# Designing a minibinder against a Shewanella YcgN family protein

A surface that mixes charged and nonpolar groups poses a chemical problem: a binder must cover the nonpolar patches without stripping water from charges it cannot pair. Our target, a YcgN family cysteine cluster protein from Shewanella, presents such a surface across helices, strands and loops. Every structure and effect on binding described here is computed rather than measured.

Target sequence: MNFWQTTALEDMTNAQWESLCDGCGKCCLNKIIDDETEALYYTNAACHLLDDETCQCKRYSDRFKYVPECTAISLANLPELTWLPESCAYRRLYVGRDLPHWHPLITGSKDEMHKIGISVKGKTVNEMKVRYLEDNIVLWPLQDFD

Starting binder, 86 residues: NERAELIALARAFIARLRNGVAISSETADRAFDVLEEQIEPALSDPELRGRFRELIQARRSGGRRERFAADHAIKLFLREIVFELQ

Predicted structure:
Amino acid sequence: MNFWQTTALEDMTNAQWESLCDGCGKCCLNKIIDDETEALYYTNAACHLLDDETCQCKRYSDRFKYVPECTAISLANLPELTWLPESCAYRRLYVGRDLPHWHPLITGSKDEMHKIGISVKGKTVNEMKVRYLEDNIVLWPLQDFD
Amino acid sequence: NERAELIALARAFIARLRNGVAISSETADRAFDVLEEQIEPALSDPELRGRFRELIQARRSGGRRERFAADHAIKLFLREIVFELQ
Repeated sequence: MNFWQTTALEDMTNAQWESLCDGCGKCCLNKIIDDETEALYYTNAACHLLDDETCQCKRYSDRFKYVPECTAISLANLPELTWLPESCAYRRLYVGRDLPHWHPLITGSKDEMHKIGISVKGKTVNEMKVRYLEDNIVLWPLQDFD
Repeated sequence: NERAELIALARAFIARLRNGVAISSETADRAFDVLEEQIEPALSDPELRGRFRELIQARRSGGRRERFAADHAIKLFLREIVFELQ
């Protein structure tokens, strides 16, 4: 049995917890929440610190100096992160779903995730170059291919 | 001190603008008024002060689309200010 199937979230080591992140980069996308309907829309306008070729943050260790509103996903704040995509391992495990079949912990690499279009790799524009976020709304971040 | 208070106010406001959510309540409008009153005078660089003033004016004078664009731009501007003041 794999640890994410047998270990409660609160009992995971830091290494186990960190390994759940698939590295998809979707959390670095700007989102729009309609203030009347609460509808959530993803955009392809990514945080300027995201390298969309690697899907890694260019300044991960000190990112809060540059983007003070950036989120570190923890068990404590996870219930409040209702904007996490359906594909996110943290959201899936929190609501009792298993990891998706393409997850790097299952397949051994990020290659399948990138190949089937889960990640933001090569699909973003720099947020600093976008004036009207609603013109950059995209639907692909909602896909989880489970 | 005044610098630290300015940074704290800017950080709090940036957090309210996270994920591009438009703030449209009377409470939010009052928070923008406080931000303008405290941030603008603290910007000693005339170019930065002018940029901030233009962003606030655009937010106040525009419809929903322009207000949302202004909120995005204000968030990016405040990140720059917070970084520079640290």

The binder meets the target through helix 1, the loop that follows it, and helix 4. Substitutions always refer to the binder, and each candidate is compared with the parent sequence, the best design up to that point.

## R11→Q

R11, in helix 1, rests against target P68. The substitution has a neutral predicted influence on binding, and the parent sequence stays. Glutamine still reaches P68, suggesting that this contact needs no charge.

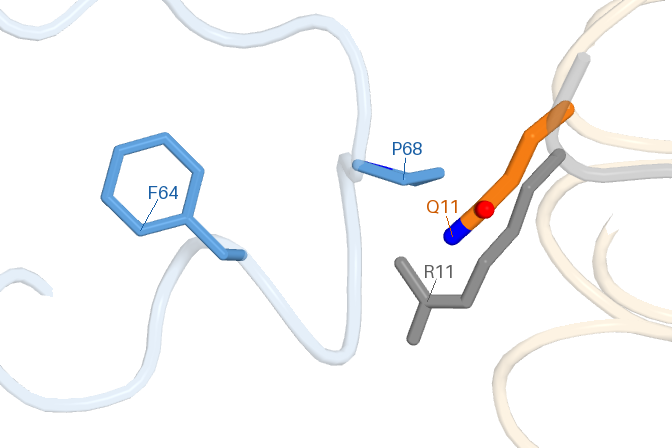
R11→Q near target F64 and P68, with the old side chain gray, the new one orange and target residues blue. The close-ups each come from a single predicted structure, whose polar contacts are dashed; a bond that most other predictions lack is treated as absent in the text.

## A22→L + R65→M

Loop residue A22 grazes target I33 and D35. R65, in helix 4, lies against target Y132 and forms salt bridges with E134 and D135. Introduce both substitutions and you get a predicted decline in binding, so neither is kept. No reliable binding geometry emerges. Methionine cannot pair with carboxylates, but the leucine may also contribute.

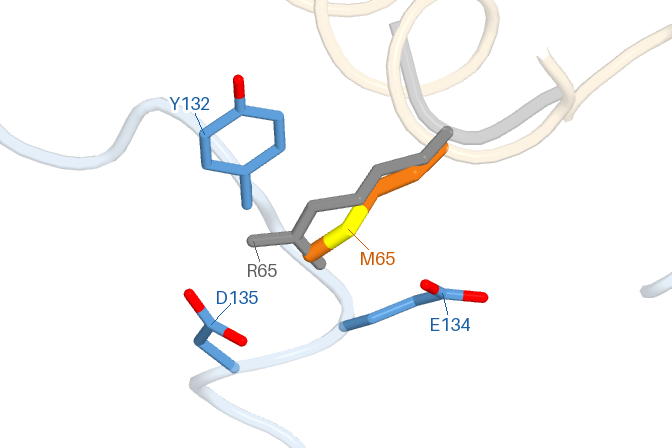
R65→M beside target Y132, E134 and D135.

## R65→D + E66→R

R65 pairs with target E134 and D135, while its neighbor E66 pairs with target R131 and both touches and hydrogen-bonds to Y132. With these charges reversed, the binder is expected to bind much less strongly, and the candidate is dropped. Its placement is uncertain, plausibly because each new side chain would face its own charge.

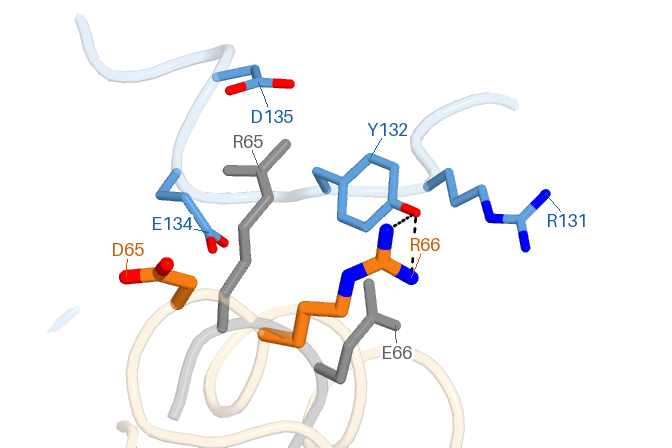
R65→D + E66→R near target R131, Y132, E134 and D135.

## R79→Y

R79, in helix 4, touches target V67 and forms salt bridges with E69 and E127. The change seems to hurt predicted binding, so arginine stays. Tyrosine contacts target H48, V67 and E69 and hydrogen-bonds to E69, while binder R11 gains backbone hydrogen bonds to target F64 and K65. These apparently cannot replace a cation between glutamates.

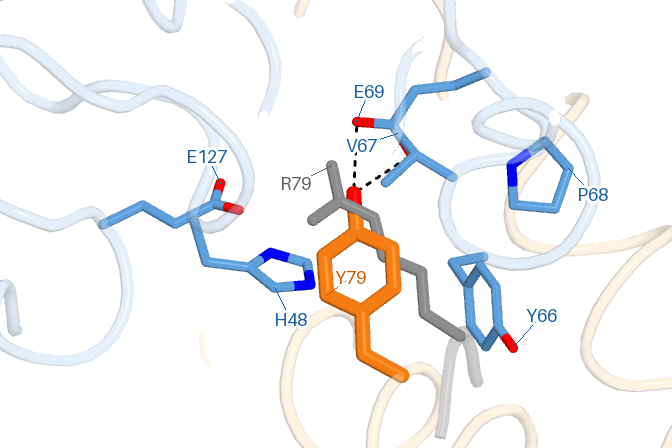
R79→Y among target H48, V67, E69 and E127.

## N19→R + R79→W

Loop residue N19 leans on target K31, and R79 bridges target E69 and E127. Bottom line: far poorer predicted binding, and the parent sequence stands. The complex cannot be modelled reliably. Tryptophan, like tyrosine, forfeits the salt bridges, and an arginine near K31 may add repulsion.

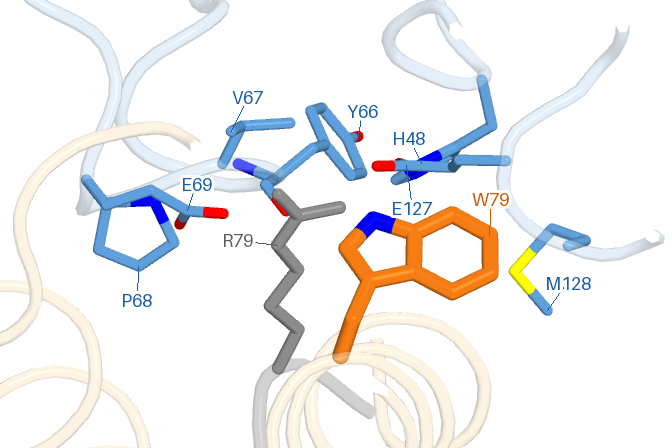
R79→W near target V67, E69, E127 and M128.

## R18→Y + A22→Q + A69→E

R18, in helix 1, has no persistent target contact, and A22 grazes target I33 and D35. A69, in helix 4, sits against target R131 and Y132. Together the substitutions strongly disfavor binding in the prediction and are discarded. No dependable geometry results. Glutamate may be too large for position 69, but its effect is not isolated.

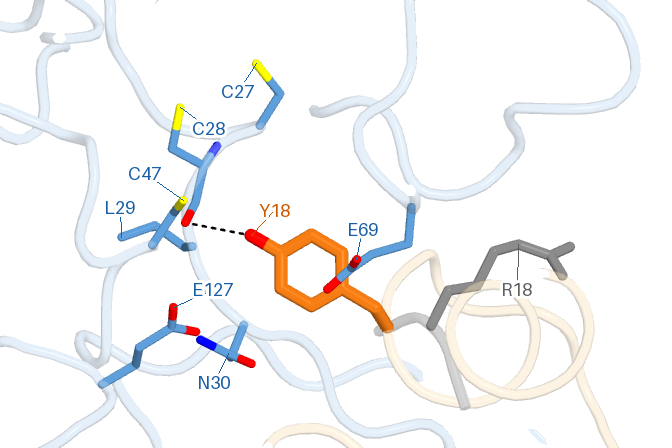
R18→Y with target N30, E69, E127 and nearby cysteines.

## A69→W

Here only A69, the methyl group against target R131 and Y132, changes. Introduce tryptophan and you get a steep predicted decline, so alanine remains. The binder no longer has a well-defined position, probably because an indole cannot fit where the helix approaches so closely.

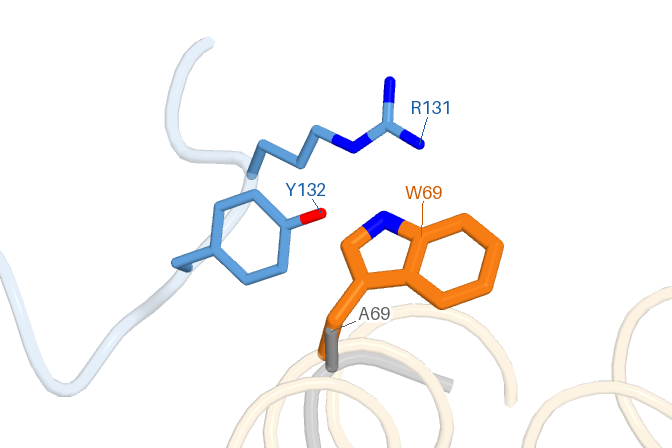
A69→W beside target R131 and Y132.

## V21→L

Loop residue V21 touches I33 on a target strand. With leucine, the binder is predicted to bind more strongly, and this becomes the parent sequence. The partner is still I33, so the contacts offer little explanation. Leucine's slightly longer reach may suit this nonpolar surface.

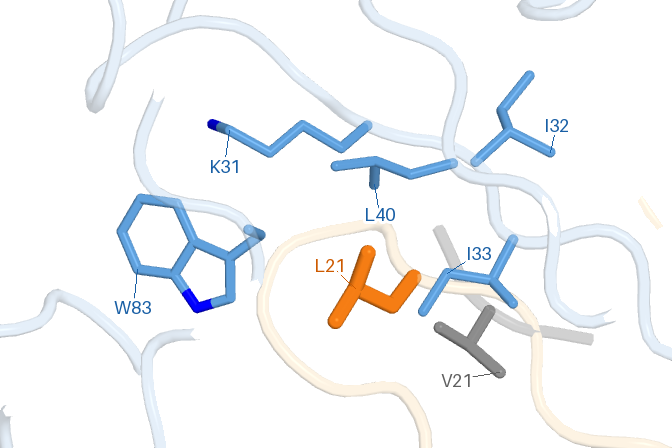
V21→L near target K31, I32, I33 and W83.

## R3→K + A15→E + E84→R

R3 and A15 lie in helix 1 and E84 in helix 4, all without a lasting target contact. The combined change seems to help predicted binding, and all three are carried forward.

Only E15 reaches the target, brushing E69. Elsewhere, binder I14 gains contact with target P68, R18 hydrogen-bonds to target T71, and N19 pairs its backbone with target I33. The benefit may be indirect and cannot be assigned to one substitution.

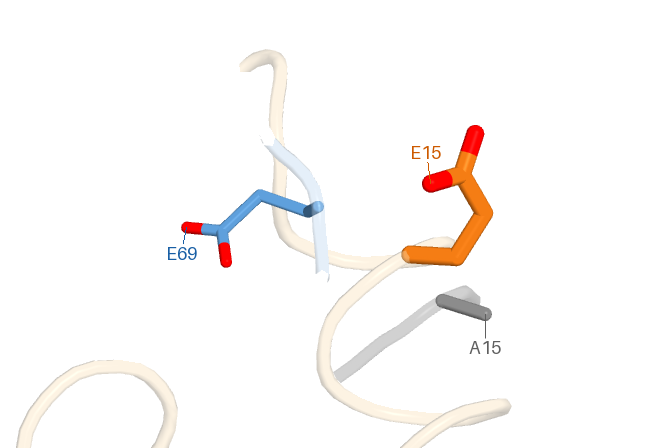
A15→E near target E69.

## I14→L + F68→L

I14, in helix 1, lies against target P68 and E69. F68, in helix 4, touches target I32, L133 and E134. Bottom line: improved predicted binding, and both leucines enter the parent sequence.

L14 keeps the same partners, and L68 keeps I32 and E134. Binder R18 now hydrogen-bonds to the backbone of target E69. N19 leaves target I33 to touch and hydrogen-bond to W83, while R65 loses its salt bridge to target E134. The interface may settle into a better fit, though neither leucine is tested alone.

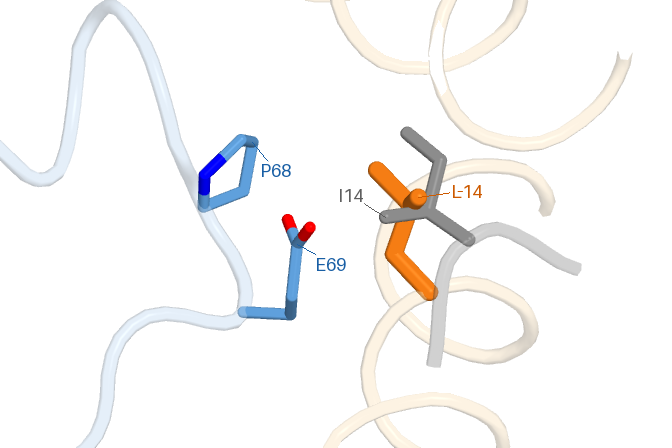
I14→L against target P68 and E69.

## L68→H

L68 contacts target I32 and E134. Histidine here strongly disfavors modelled binding and is not kept. It hydrogen-bonds to E134 but loses I32, and binder I23 loses its packing against target I33. Both phenylalanine and leucine reach I32, suggesting that this nonpolar contact matters more than the added hydrogen bond.

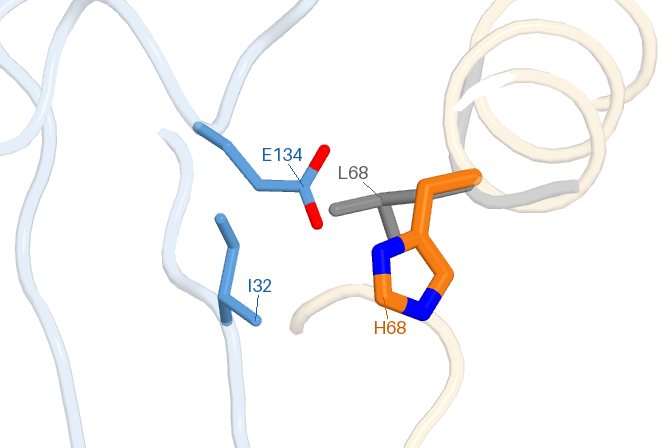
L68→H with target I32 and E134.

## G20→R + R65→M

Loop residue G20 barely reaches target K31 and I33, while R65 touches target Y132 and pairs with D135. Introduce both substitutions and you get a large predicted decline, leaving the parent sequence in place. No trustworthy geometry emerges. R65→M again removes a charge pair, but replacing glycine could also strain the loop.

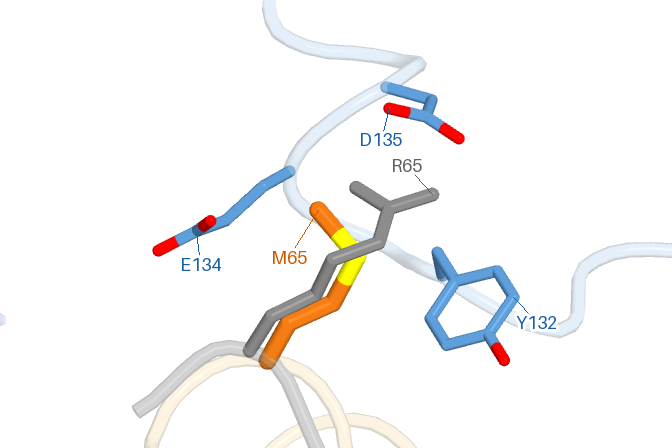
R65→M near target Y132, E134 and D135.

## F83→R

F83, late in helix 4, rests on target K65 and Y66. With arginine, the binder is expected to bind about as strongly, and the parent sequence is retained. R83 loses K65 but still lies against Y66, so an aromatic ring appears dispensable here.

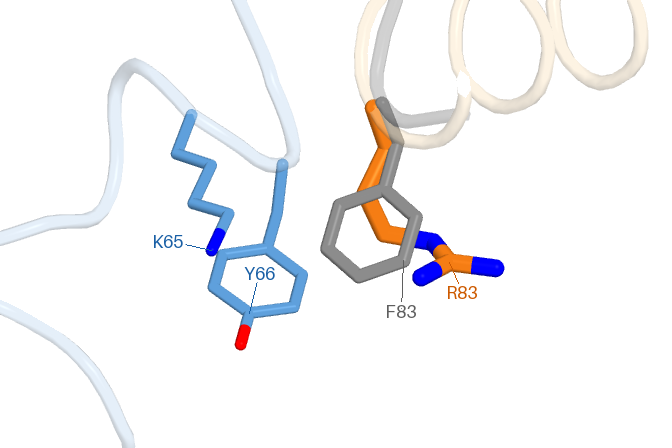
F83→R beside target K65 and Y66.

## G20→Q + F83→R

G20 skims target K31 and I33, and F83 contacts target K65 and Y66. This change seems to hurt predicted binding and is set aside. R83 again touches Y66, Q20 grazes only K31, and binder N19 loses its hydrogen bond to target W83. Since F83→R alone is neutral, G20→Q is the likely cause, perhaps because the loop needs glycine's backbone freedom.

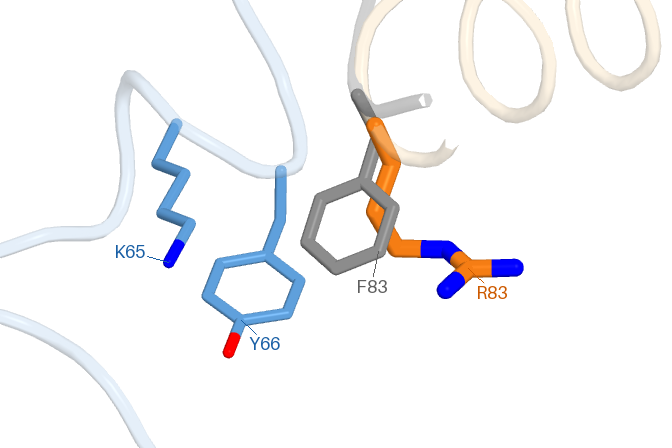
F83→R with target K65 and Y66.

## R18→L + H72→Q

R18 hydrogen-bonds to the backbone of target E69. H72, in helix 4, hydrogen-bonds to the backbone of target E127 and V130 and touches E127 and L133. Bottom line: much poorer predicted binding, so both original residues stay.

L18 makes only glancing contacts, Q72 keeps just L133, and binder L76 loses target E127. The missing backbone hydrogen bonds probably explain the decline, although the two positions cannot be separated.

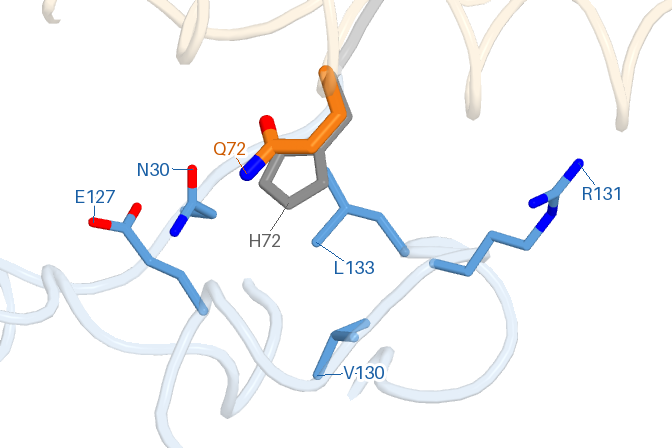
H72→Q near target E127, V130 and L133.

## E15→A + L21→V

E15 brushes target E69, and the backbone of L21 hydrogen-bonds to that of target K31 and I33. Restoring both starting residues strongly disfavors predicted binding, and the parent sequence holds. These contacts all persist, so they do not explain the loss. It agrees with the earlier preference for leucine at 21, but position 15 may share responsibility.

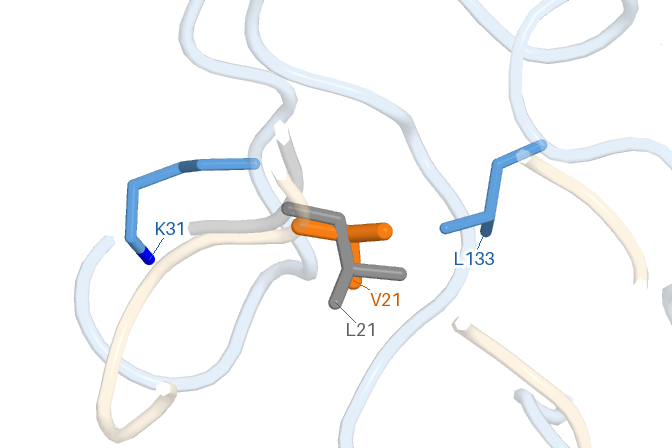
L21→V with target K31 and L133.

## L21→W

L21 pairs its backbone with target K31 and I33. Introduce tryptophan and you get a predicted decline, so leucine stays. W21 holds no lasting contact, binder I23 loses its backbone pairing with target I33, and N19 leaves target W83. New salt bridges from binder R64 and R65 to target D34 and E134, respectively, apparently do not compensate. The indole probably displaces the loop.

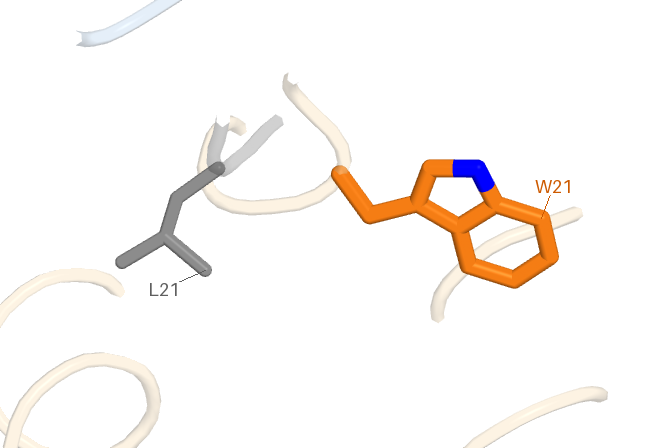
L21→W, with the old binder superimposed on the new pose and no target residue close enough to draw.

## The final design

The best design carries R3→K + I14→L + A15→E + V21→L + F68→L + E84→R. It is predicted to bind far better than the starting binder, with a confidently modelled interface.

Final sequence: NEKAELIALARAFLERLRNGLAISSETADRAFDVLEEQIEPALSDPELRGRFRELIQARRSGGRRERLAADHAIKLFLREIVFRLQ

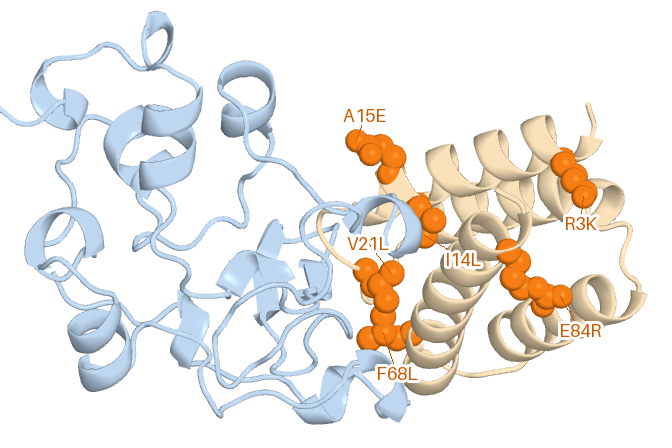
The final complex, with the target pale blue, the binder pale orange and side chains that differ from the start as orange spheres.

## What this target wants

Along helix 4, the predictions favor complementary charges: R65 facing target D135, E66 facing target R131, and R79 between target E69 and E127. They also favor small A69 against target R131 and Y132, nonpolar L68 against target I32, and H72 bonding to the target backbone. The evidence for positions 65, 66 and 72 comes only from combined substitutions.

In the loop, the predictions favor glycine at 20 and leucine at 21, with L21 and I23 pairing their backbones with the target strand at K31 and I33. In helix 1, L14 covers target P68 and E69, and R18 bonds to the backbone of E69. Positions 11 and 83 each tolerate the alternative tried.

The predictions argue against tryptophan at 21 or 69, histidine at 68, aromatic residues at 79, and reversing the charges at 65 and 66 together.